# Reading an antibody interface on an L7Ae-family protein

The target is ribosomal protein L7Ae/L30e/S12e/Gadd45 from Thermohalobacteraceae, or possibly one domain of it.

Target sequence: MKRIYSMLGLGRKAGFIETGGTACELSIKKKKCNLLIIAINASQNTKDKFMSLCKRYKIKYILFGDKELLGKSTGKESISIIAITDKQFTESLIKKLST

Starting antibody Fv: VH: DVQLQESGPSLVKPSQTLSLTCSVTGDSVDDNFWSWIRKFPGNRLEYMGYVNFNGSTYYNPSLKSRISITRDTSKNQYYLDLNSVTTEDTATYYCANGELVYWGQGTLVTVSA VL: DIVLTQSPATLSVTPGNSVSLSCRASQSIHALLHWYQQKSHESPRLLIKFADERESGIPSRFSGSGSGTDFTLSINSVETEDFGMYFCQQIYNLPLTFGGGTKLEIK

Here is the predicted structure of the unmutated complex.
């Protein structure tokens, strides 16, 4: 059974995710982002900016995980936001989130 | 799948430290972040805080000076310490995973002289 | 802290009828609200996440709606096993906070 955090690590290695504010914002604006994951302890400014951006471009988002845990899962120290850019990988993540 | 079980004393005297253990099976304490929640008489739920895979923590500001959440990866357990308790800390205490999907069964702790 | 106000405090219903439970947030939380059921002597059970996404294994008679500050949990054709407490919970900001609950009881 795959856990969400393990799946994020696999997605990073496969090139299916973007991390960081600039890369995530660009992926949303270019309609490459299929799902945005925002850490529950992301700053208020980050949450407001990216939720507004996702609403404008009709991108699904969720709040999930802690910044340090998301970072560990994707090979970084700390990550506030993750954009999932592969459609089928997104479908797999959403399905697993519904268990 | 993931199971959590609280353990510890059911009665604590005022001014003492309330100490509880959460035993986790089906997941590793190193692979997630882990929460404590309590439910007061009268059905009010309060989020207390969490400990992360690496030992870093978040604490509800209402409890900041009194709460400590720690972990022991070798036992696959994490812990709640609440210092200087009063009768107002009487509640059912729950452990849960970070996303609050899997909850323990809860343990009632009464603070009484 | 974000305050969640649930109403009514108690809701009496005859099995087979439908009900709606209200949760209002003190500020916009977008769609970042979860609903839990808690029966006597049990731990909370997640029913609906992100306002309208039913958790796996939850009967289709449960549905959620709302965004911003006003949220509703609907139970179509209440069954006897549905009686108990219902709590909303926001996941927008730490500390996570819960509503005061609605007790669903038999009429």
């Amino acid at each position: 059974m795959k856990r969400i955090y393990s799946m994020l690590g696999l997605g990073r290695k496969a090139g299916f995710i973007e991390t960081g504010g600039t890369a995530c914002e660009l992926s949303i604006k270019k309609k490459k982002c299929n799902l945005l994951i925002i850490a529950i302890n992301a700053s208020q400014n980050t949450k407001d900016k990216f939720m507004s951006l996702c609403k404008r471009y009709k991108i699904k988002y969720i709040l999930f995980g802690d910044k340090e845990l998301l970072g560990k899962s994707t090979g970084k120290e700390s990550i506030s936001i993750i954009a999932i850019t592969d459609k089928q990988f997104t479908e797999s993540l959403i399905k697993k989130l519904s268990t | 799948d993931v199971q959590l079980q609280e353990s510890g004393p059911s009665l604590v005297k005022p001014s003492q430290t309330l100490s509880l253990t959460c035993s986790v099976t089906g997941d590793s304490v190193d692979d997630n972040f882990w929460s404590w929640i309590r439910k007061f008489p009268g059905n009010r739920l309060e989020y207390m805080g969490y400990v992360n895979f690496n030992g870093s923590t978040y604490y509800n500001p209402s409890l900041k000076s009194r709460i400590s959440i720690t972990r022991d990866t070798s036992k696959n357990q994490y812990y709640l310490d609440l210092n200087s308790v009063t009768t107002e800390d009487t509640a059912t205490y729950y452990c849960a995973n970070g996303e609050l999907v899997y909850w323990g069964q809860g343990t009632l702790v009464t603070v009484s002289a | 802290d974000i305050v969640l106000t649930q109403s009514p405090a108690t809701l009496s219903v005859t099995p087979g009828n439908s009900v709606s439970l209200s949760c209002r947030a003190s500020q916009s939380i977008h769609a970042l609200l979860h609903w839990y059921q808690q029966k006597s002597h049990e731990s909370p059970r997640l029913l609906i996440k992100f306002a309208d996404e039913r958790e796996s294994g939850i009967p289709s008679r449960f549905s959620g709606s709302g965004s911003g500050t006003d949220f509703t949990l609907s139970i179509n054709s209440v069954e006897t096993e549905d009686f108990g407490m219902y709590f909303c919970q926001q996941i927008y900001n730490l500390p996570l906070t819960f509503g005061g609950g609605t007790k669903l009881e038999i009429k």

Numbering runs sequentially along each chain. The heavy chain sits against the target's R3, Y5 and the stretch from F64 to K72. The light chain covers the helix bearing target Q44 and M51, the strand around I62, and the C-terminus.

All structures and outcomes here are computed, so the effects are likely but unverified. Each variant is compared with the baseline, the best design so far.

## The heavy CDRs and light CDR-L2

Problem: What does heavy Y50G, in CDR-H2, do?

Solution: Predicted binding is much weaker. The tyrosine packs against target D66 and hydrogen-bonds to it. Glycine can do neither, which probably explains why the variant has no reliable pose.

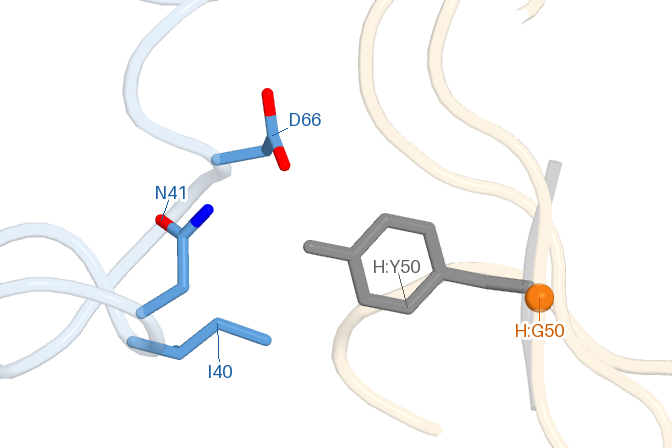
Heavy Y50G overlaid on the baseline pose near target I40, N41 and D66, with the old side chain gray, the new one orange and target residues blue. Throughout, dashed lines are the polar contacts of just the one model drawn; the text counts only contacts that most of the models share.

Problem: How does light S56L, in CDR-L2, fare?

Solution: Predicted binding is essentially unchanged, so serine stays. The hydrogen bond to target S98 joins two backbones and survives the swap. Leucine adds packing on target T99, to no evident benefit.

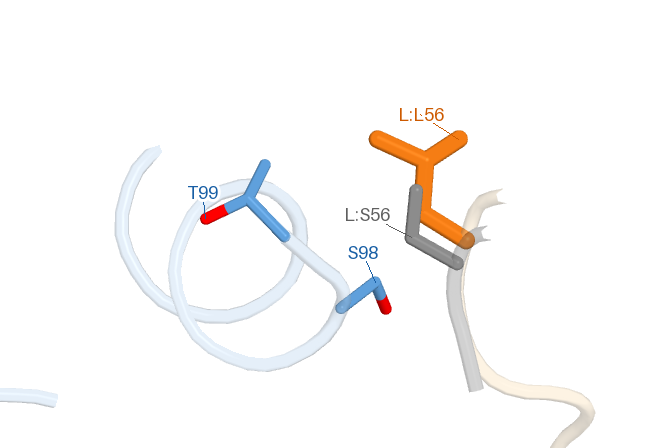
Light S56L beside target S98 and T99.

Problem: What follows from heavy D31L, in CDR-H1?

Solution: The variant is a far poorer predicted binder. Aspartate forms salt bridges with target R3 and K72, while leucine only rests against target K2. Heavy N32 gains packing on target Y5, but light S56 loses its backbone bond. Removing an acid from between two basic residues is the likely cost.

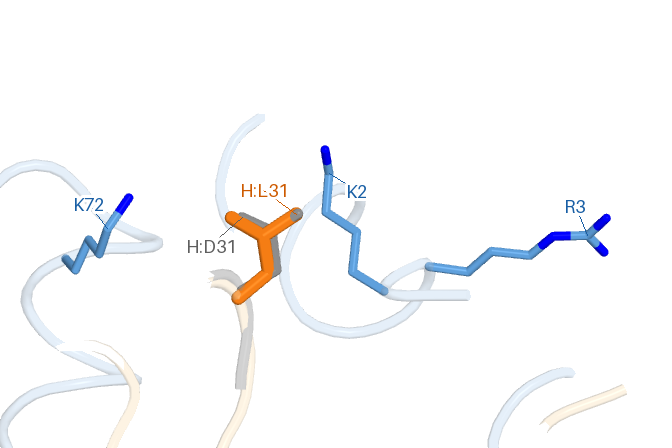
Heavy D31L with target K2, R3 and K72.

Problem: What is the effect of heavy F53I, in CDR-H2?

Solution: Predicted binding becomes much weaker. The phenylalanine lies on target E68, L69 and K72, and with isoleucine no dependable pose emerges. A smaller, branched side chain presumably cannot cover this helix as a flat ring does.

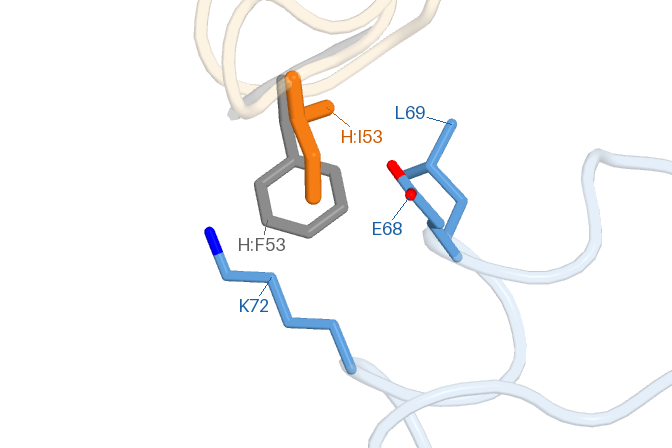
Heavy F53I with target E68, L69 and K72.

Problem: How does heavy N32K, in CDR-H1, compare?

Solution: This is a much poorer predicted binder, and its placement is uncertain. Asparagine only grazes target Y5 and L69, so lost contacts explain little. Lysine may be too long, or its charge unwelcome near target R3.

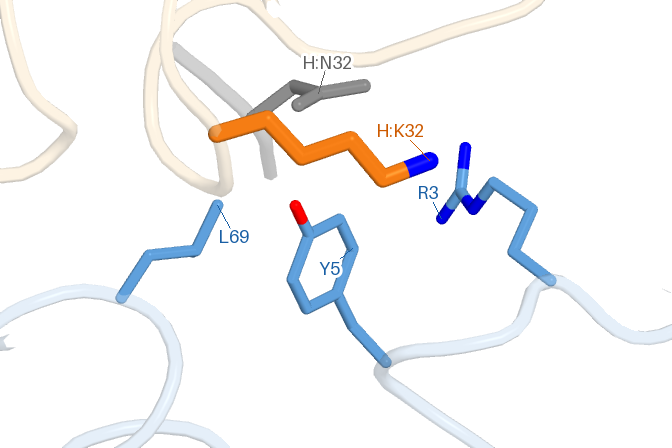
Heavy N32K overlaid on the baseline pose near target R3, Y5 and L69.

Problem: What happens with heavy N52F, in CDR-H2?

Solution: Predicted binding is weaker. Asparagine packs on target D66 and hydrogen-bonds to it, a bond phenylalanine cannot make. The antibody adopts a different pose, with the ring on target I62, I94 and L97. That hydrophobic patch apparently does not repay the lost arrangement.

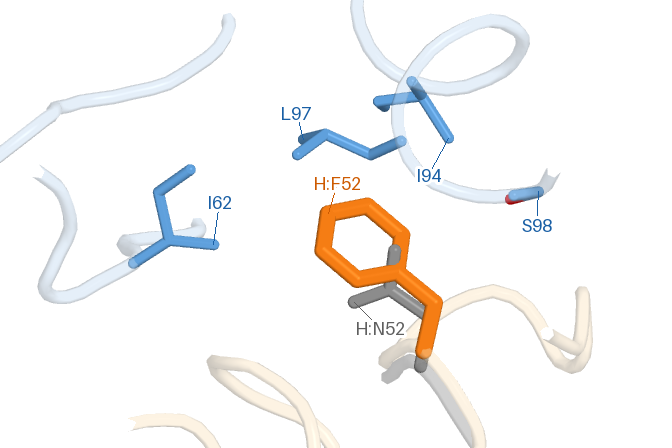
Heavy N52F near target I62, I94, L97 and S98, with the old binder laid onto the new pose.

## The light-chain face

Problem: What does light A31V, in CDR-L1, do?

Solution: Predicted binding is stronger, and the variant becomes the baseline. Alanine has no steady contact, while valine just reaches target Y61. A little more hydrophobic bulk may suit that ring, though so faint a touch hardly explains the gain.

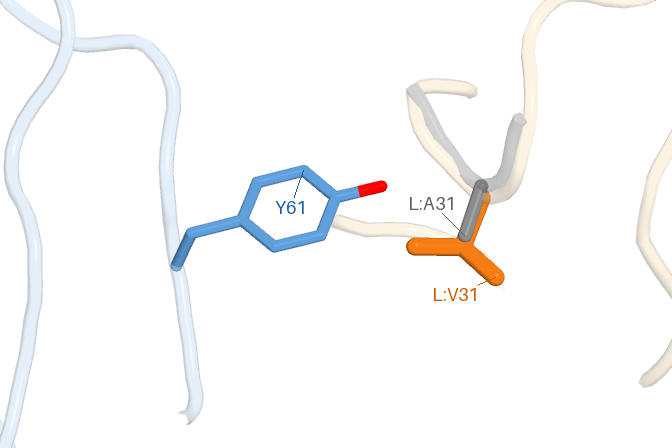
Light A31V beside target Y61.

Problem: How does light Y92N, in CDR-L3, fare?

Solution: It makes a far poorer predicted binder. Tyrosine hydrogen-bonds to target Q44 and D48 and packs on M51. Asparagine retains only the bond from its backbone to target K47, and light N93 loses its own bond to that lysine. This helix seems to need both the ring's surface and its hydroxyl's reach.

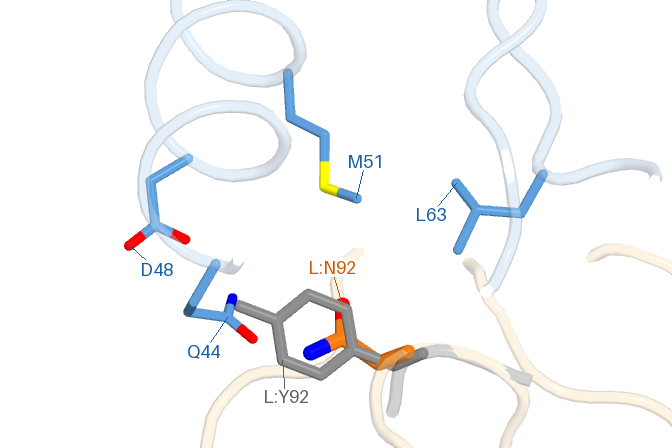
Light Y92N with target Q44, D48, M51 and L63.

Problem: What comes of light E55M, in CDR-L2?

Solution: The variant is a better predicted binder, so the mutation joins light A31V in the baseline. Glutamate merely brushes target L97, S98 and T99, whereas methionine packs on S98. Light K49 trades its bond to the target L97 backbone for packing on S98. Heavy Y102 gains a bond to the target T99 backbone, and heavy F33 leaves target I40. A flexible, uncharged side chain plausibly lets the target's tail settle closer.

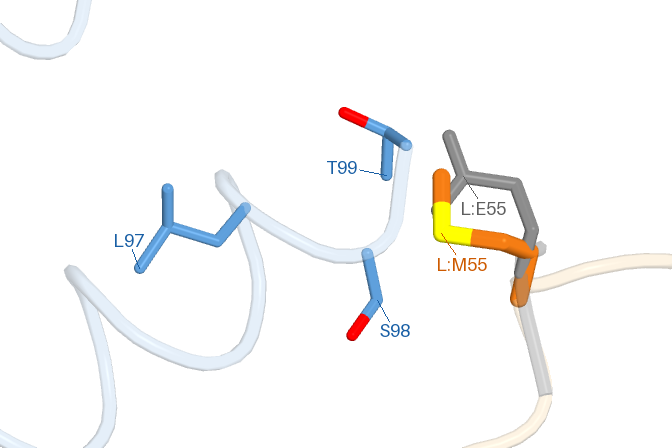
Light E55M with target L97, S98 and T99.

Problem: What is the effect of light H30G, in CDR-L1?

Solution: Predicted binding is weaker. Histidine packs against target M51, while glycine scarcely reaches M51 or Y61. Losing the ring probably leaves the methionine less well covered.

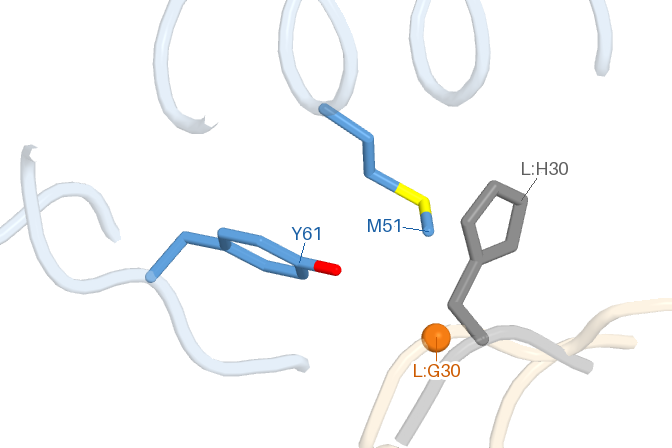
Light H30G with target M51 and Y61.

## The CDR3 loops and heavy CDR-H1

Problem: How does heavy E99T, in CDR-H3, compare?

Solution: Much weaker binding is predicted, with no trustworthy pose. Glutamate packs on target F64 and hydrogen-bonds to target Y5 and the G65 backbone. Threonine is polar too, but probably too short to span these partners.

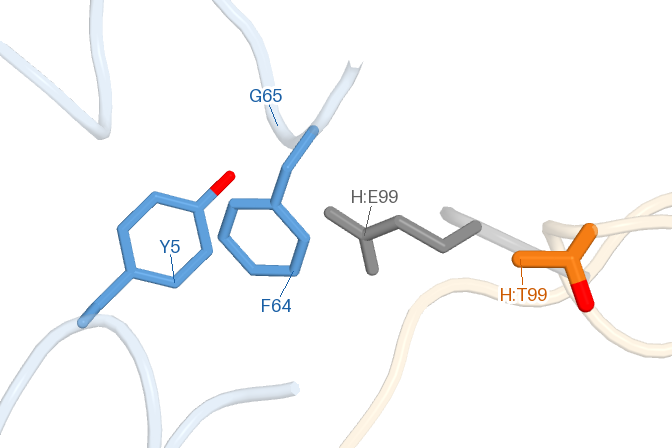
Heavy E99T with target Y5, F64 and G65.

Problem: What follows from light L96D, in CDR-L3?

Solution: The result is a far poorer predicted binder that cannot be placed reliably. Leucine makes only glancing contact with target I40. The cost may come from putting a charge in hydrophobic surroundings, since this position typically also packs against the heavy chain.

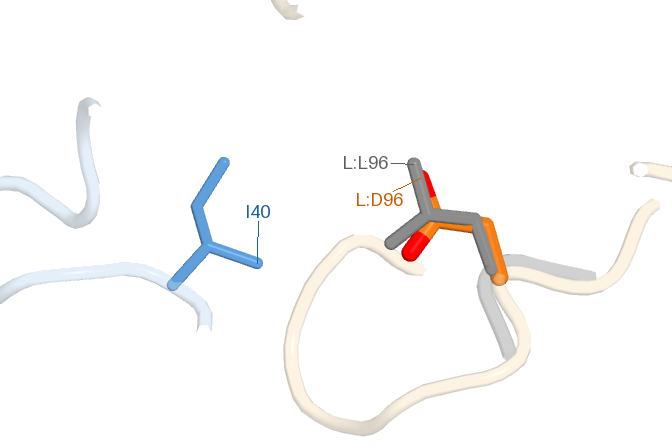
Light L96D overlaid on the baseline pose near target I40.

Problem: What does heavy D27Y, in CDR-H1, do?

Solution: Predicted binding holds about level, and aspartate stays. In this baseline it only skims target R3. Tyrosine packs on target M1 and K2 and bonds to the K2 backbone, while heavy V2 also meets M1. Chain ends are often mobile, which may be why these extra contacts earn nothing.

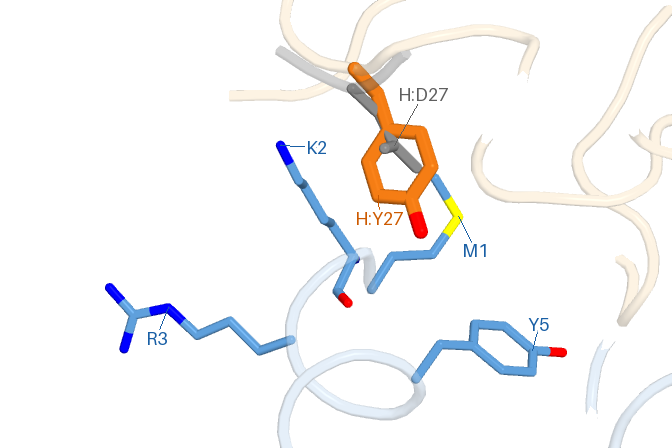
Heavy D27Y with target M1, K2, R3 and Y5.

Problem: What happens with light L94N, in CDR-L3?

Solution: Predicted binding is far weaker, and the pose is left unresolved. Leucine packs on target I40 and N41. Asparagine is similar in size but polar, so this loop appears to want a hydrophobic partner.

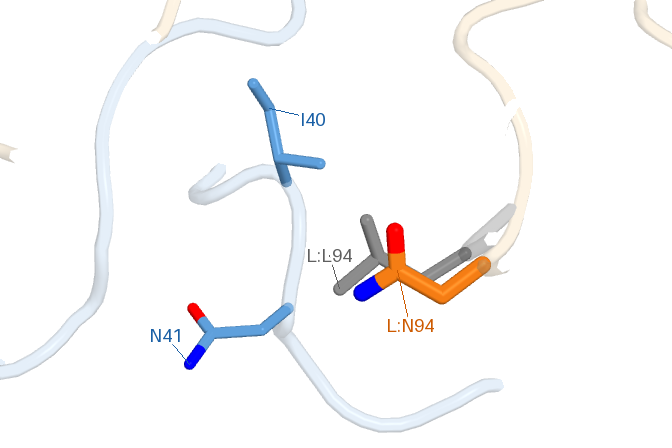
Light L94N overlaid on the baseline pose near target I40 and N41.

## Around the target's central strand and adjoining loop

Problem: How does heavy Y50N, in CDR-H2, fare?

Solution: It is a much poorer predicted binder, without a settled pose. Tyrosine's packing and hydrogen bond at target D66 are again at stake. Asparagine can form hydrogen bonds yet shares glycine's outcome, suggesting that the ring's bulk and reach matter.

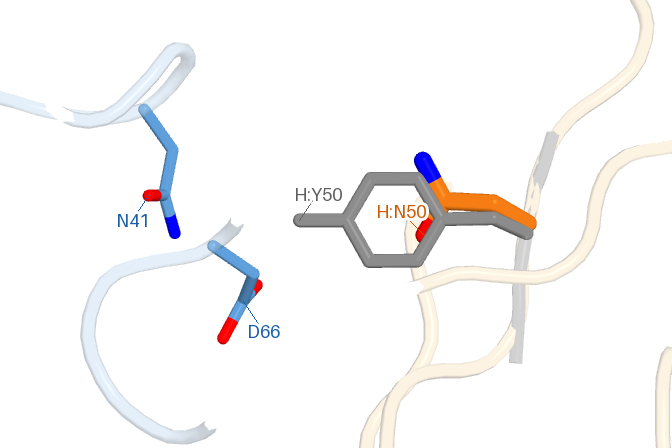
Heavy Y50N overlaid on the baseline pose near target N41 and D66.

Problem: What is the effect of heavy F33T, in CDR-H1?

Solution: Predicted binding turns much weaker, and no convincing pose is found. Phenylalanine lies against target G65 and D66. Glycine exposes backbone that a flat ring can cover, and threonine probably leaves a gap.

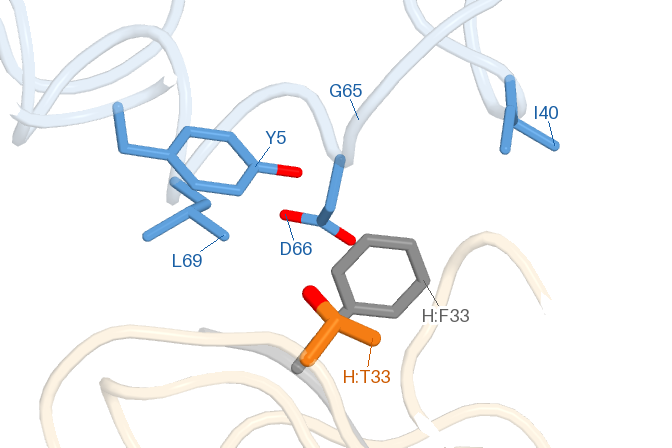
Heavy F33T overlaid on the baseline pose near target Y5, I40, G65, D66 and L69.

Problem: What comes of light F50R, in CDR-L2?

Solution: The variant is a far poorer predicted binder. Phenylalanine packs on target I62, whereas arginine bonds to the target Y61 backbone and the pose shifts. Heavy D30, D31 and F33 pick up target M1 or K2, but heavy D30 loses target K72 and heavy F33 loses target G65 and D66. A charged group seems a poor substitute on this hydrophobic strand.

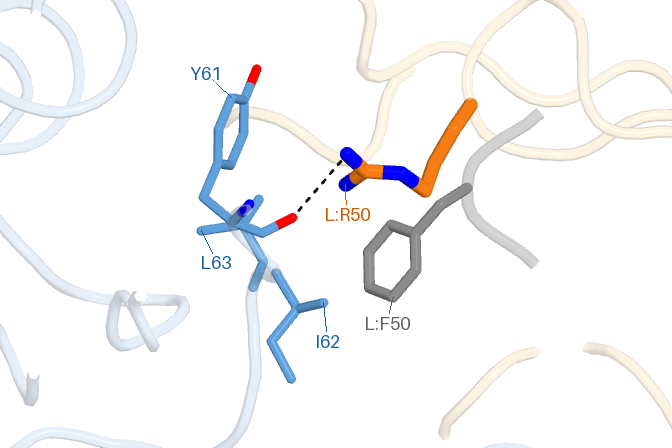
Light F50R with target Y61, I62 and L63.

Problem: What does heavy N54S, in CDR-H2, do?

Solution: Predicted binding is stronger, and the mutation is kept. Asparagine hardly meets target E68, while serine hydrogen-bonds to it, as heavy N52 now does too. Heavy Y50 moves its bond from target D66 to N41, and heavy F33 loses packing on D66. The compact hydroxyl probably helps the loop gather around the glutamate.

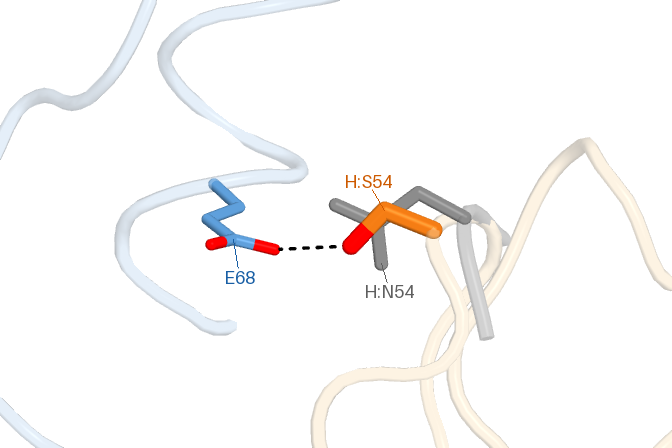
Heavy N54S beside target E68.

## What this target wants

The best design carries light A31V, light E55M and heavy N54S. It is a far better predicted binder than the start, with a confidently modelled interface.

Final sequence: VH: DVQLQESGPSLVKPSQTLSLTCSVTGDSVDDNFWSWIRKFPGNRLEYMGYVNFSGSTYYNPSLKSRISITRDTSKNQYYLDLNSVTTEDTATYYCANGELVYWGQGTLVTVSA VL: DIVLTQSPATLSVTPGNSVSLSCRASQSIHVLLHWYQQKSHESPRLLIKFADERMSGIPSRFSGSGSGTDFTLSINSVETEDFGMYFCQQIYNLPLTFGGGTKLEIK

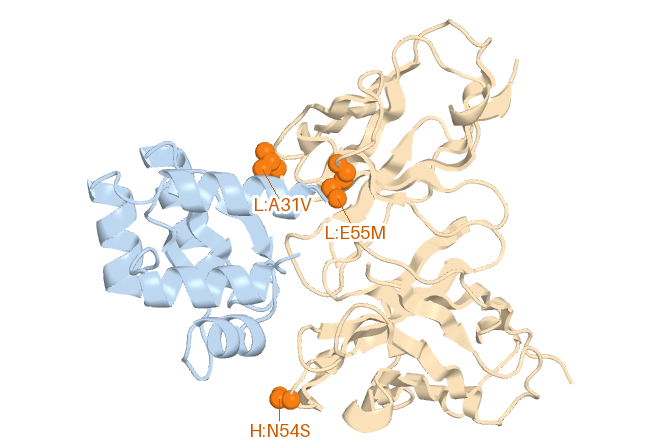
The whole final complex, with the target pale blue, the binder pale orange and side chains that differ from the start as orange spheres.

On the heavy chain, the predictions favor aromatic rings at F33, Y50 and F53, covering target G65, N41 and the E68–K72 helix. They favor small hydrogen-bond donors at heavy 52 and 54 for target D66 and E68, a long acid at heavy 99 for target Y5 and G65, and aspartate at heavy 31 near the target's basic residues.

On the light chain, they favor Y92 and H30 around target M51, F50 on target I62, and leucines at 94 and 96 near target I40. Valine at light 31 and methionine at light 55 improve predicted binding at the edges.

The predictions argue against shrinking the rings, making the hydrophobic positions polar or charged, and placing lysine at heavy 32 or phenylalanine at heavy 52. Extra contacts with the target's ends, from heavy D27Y or light S56L, bring no clear predicted gain.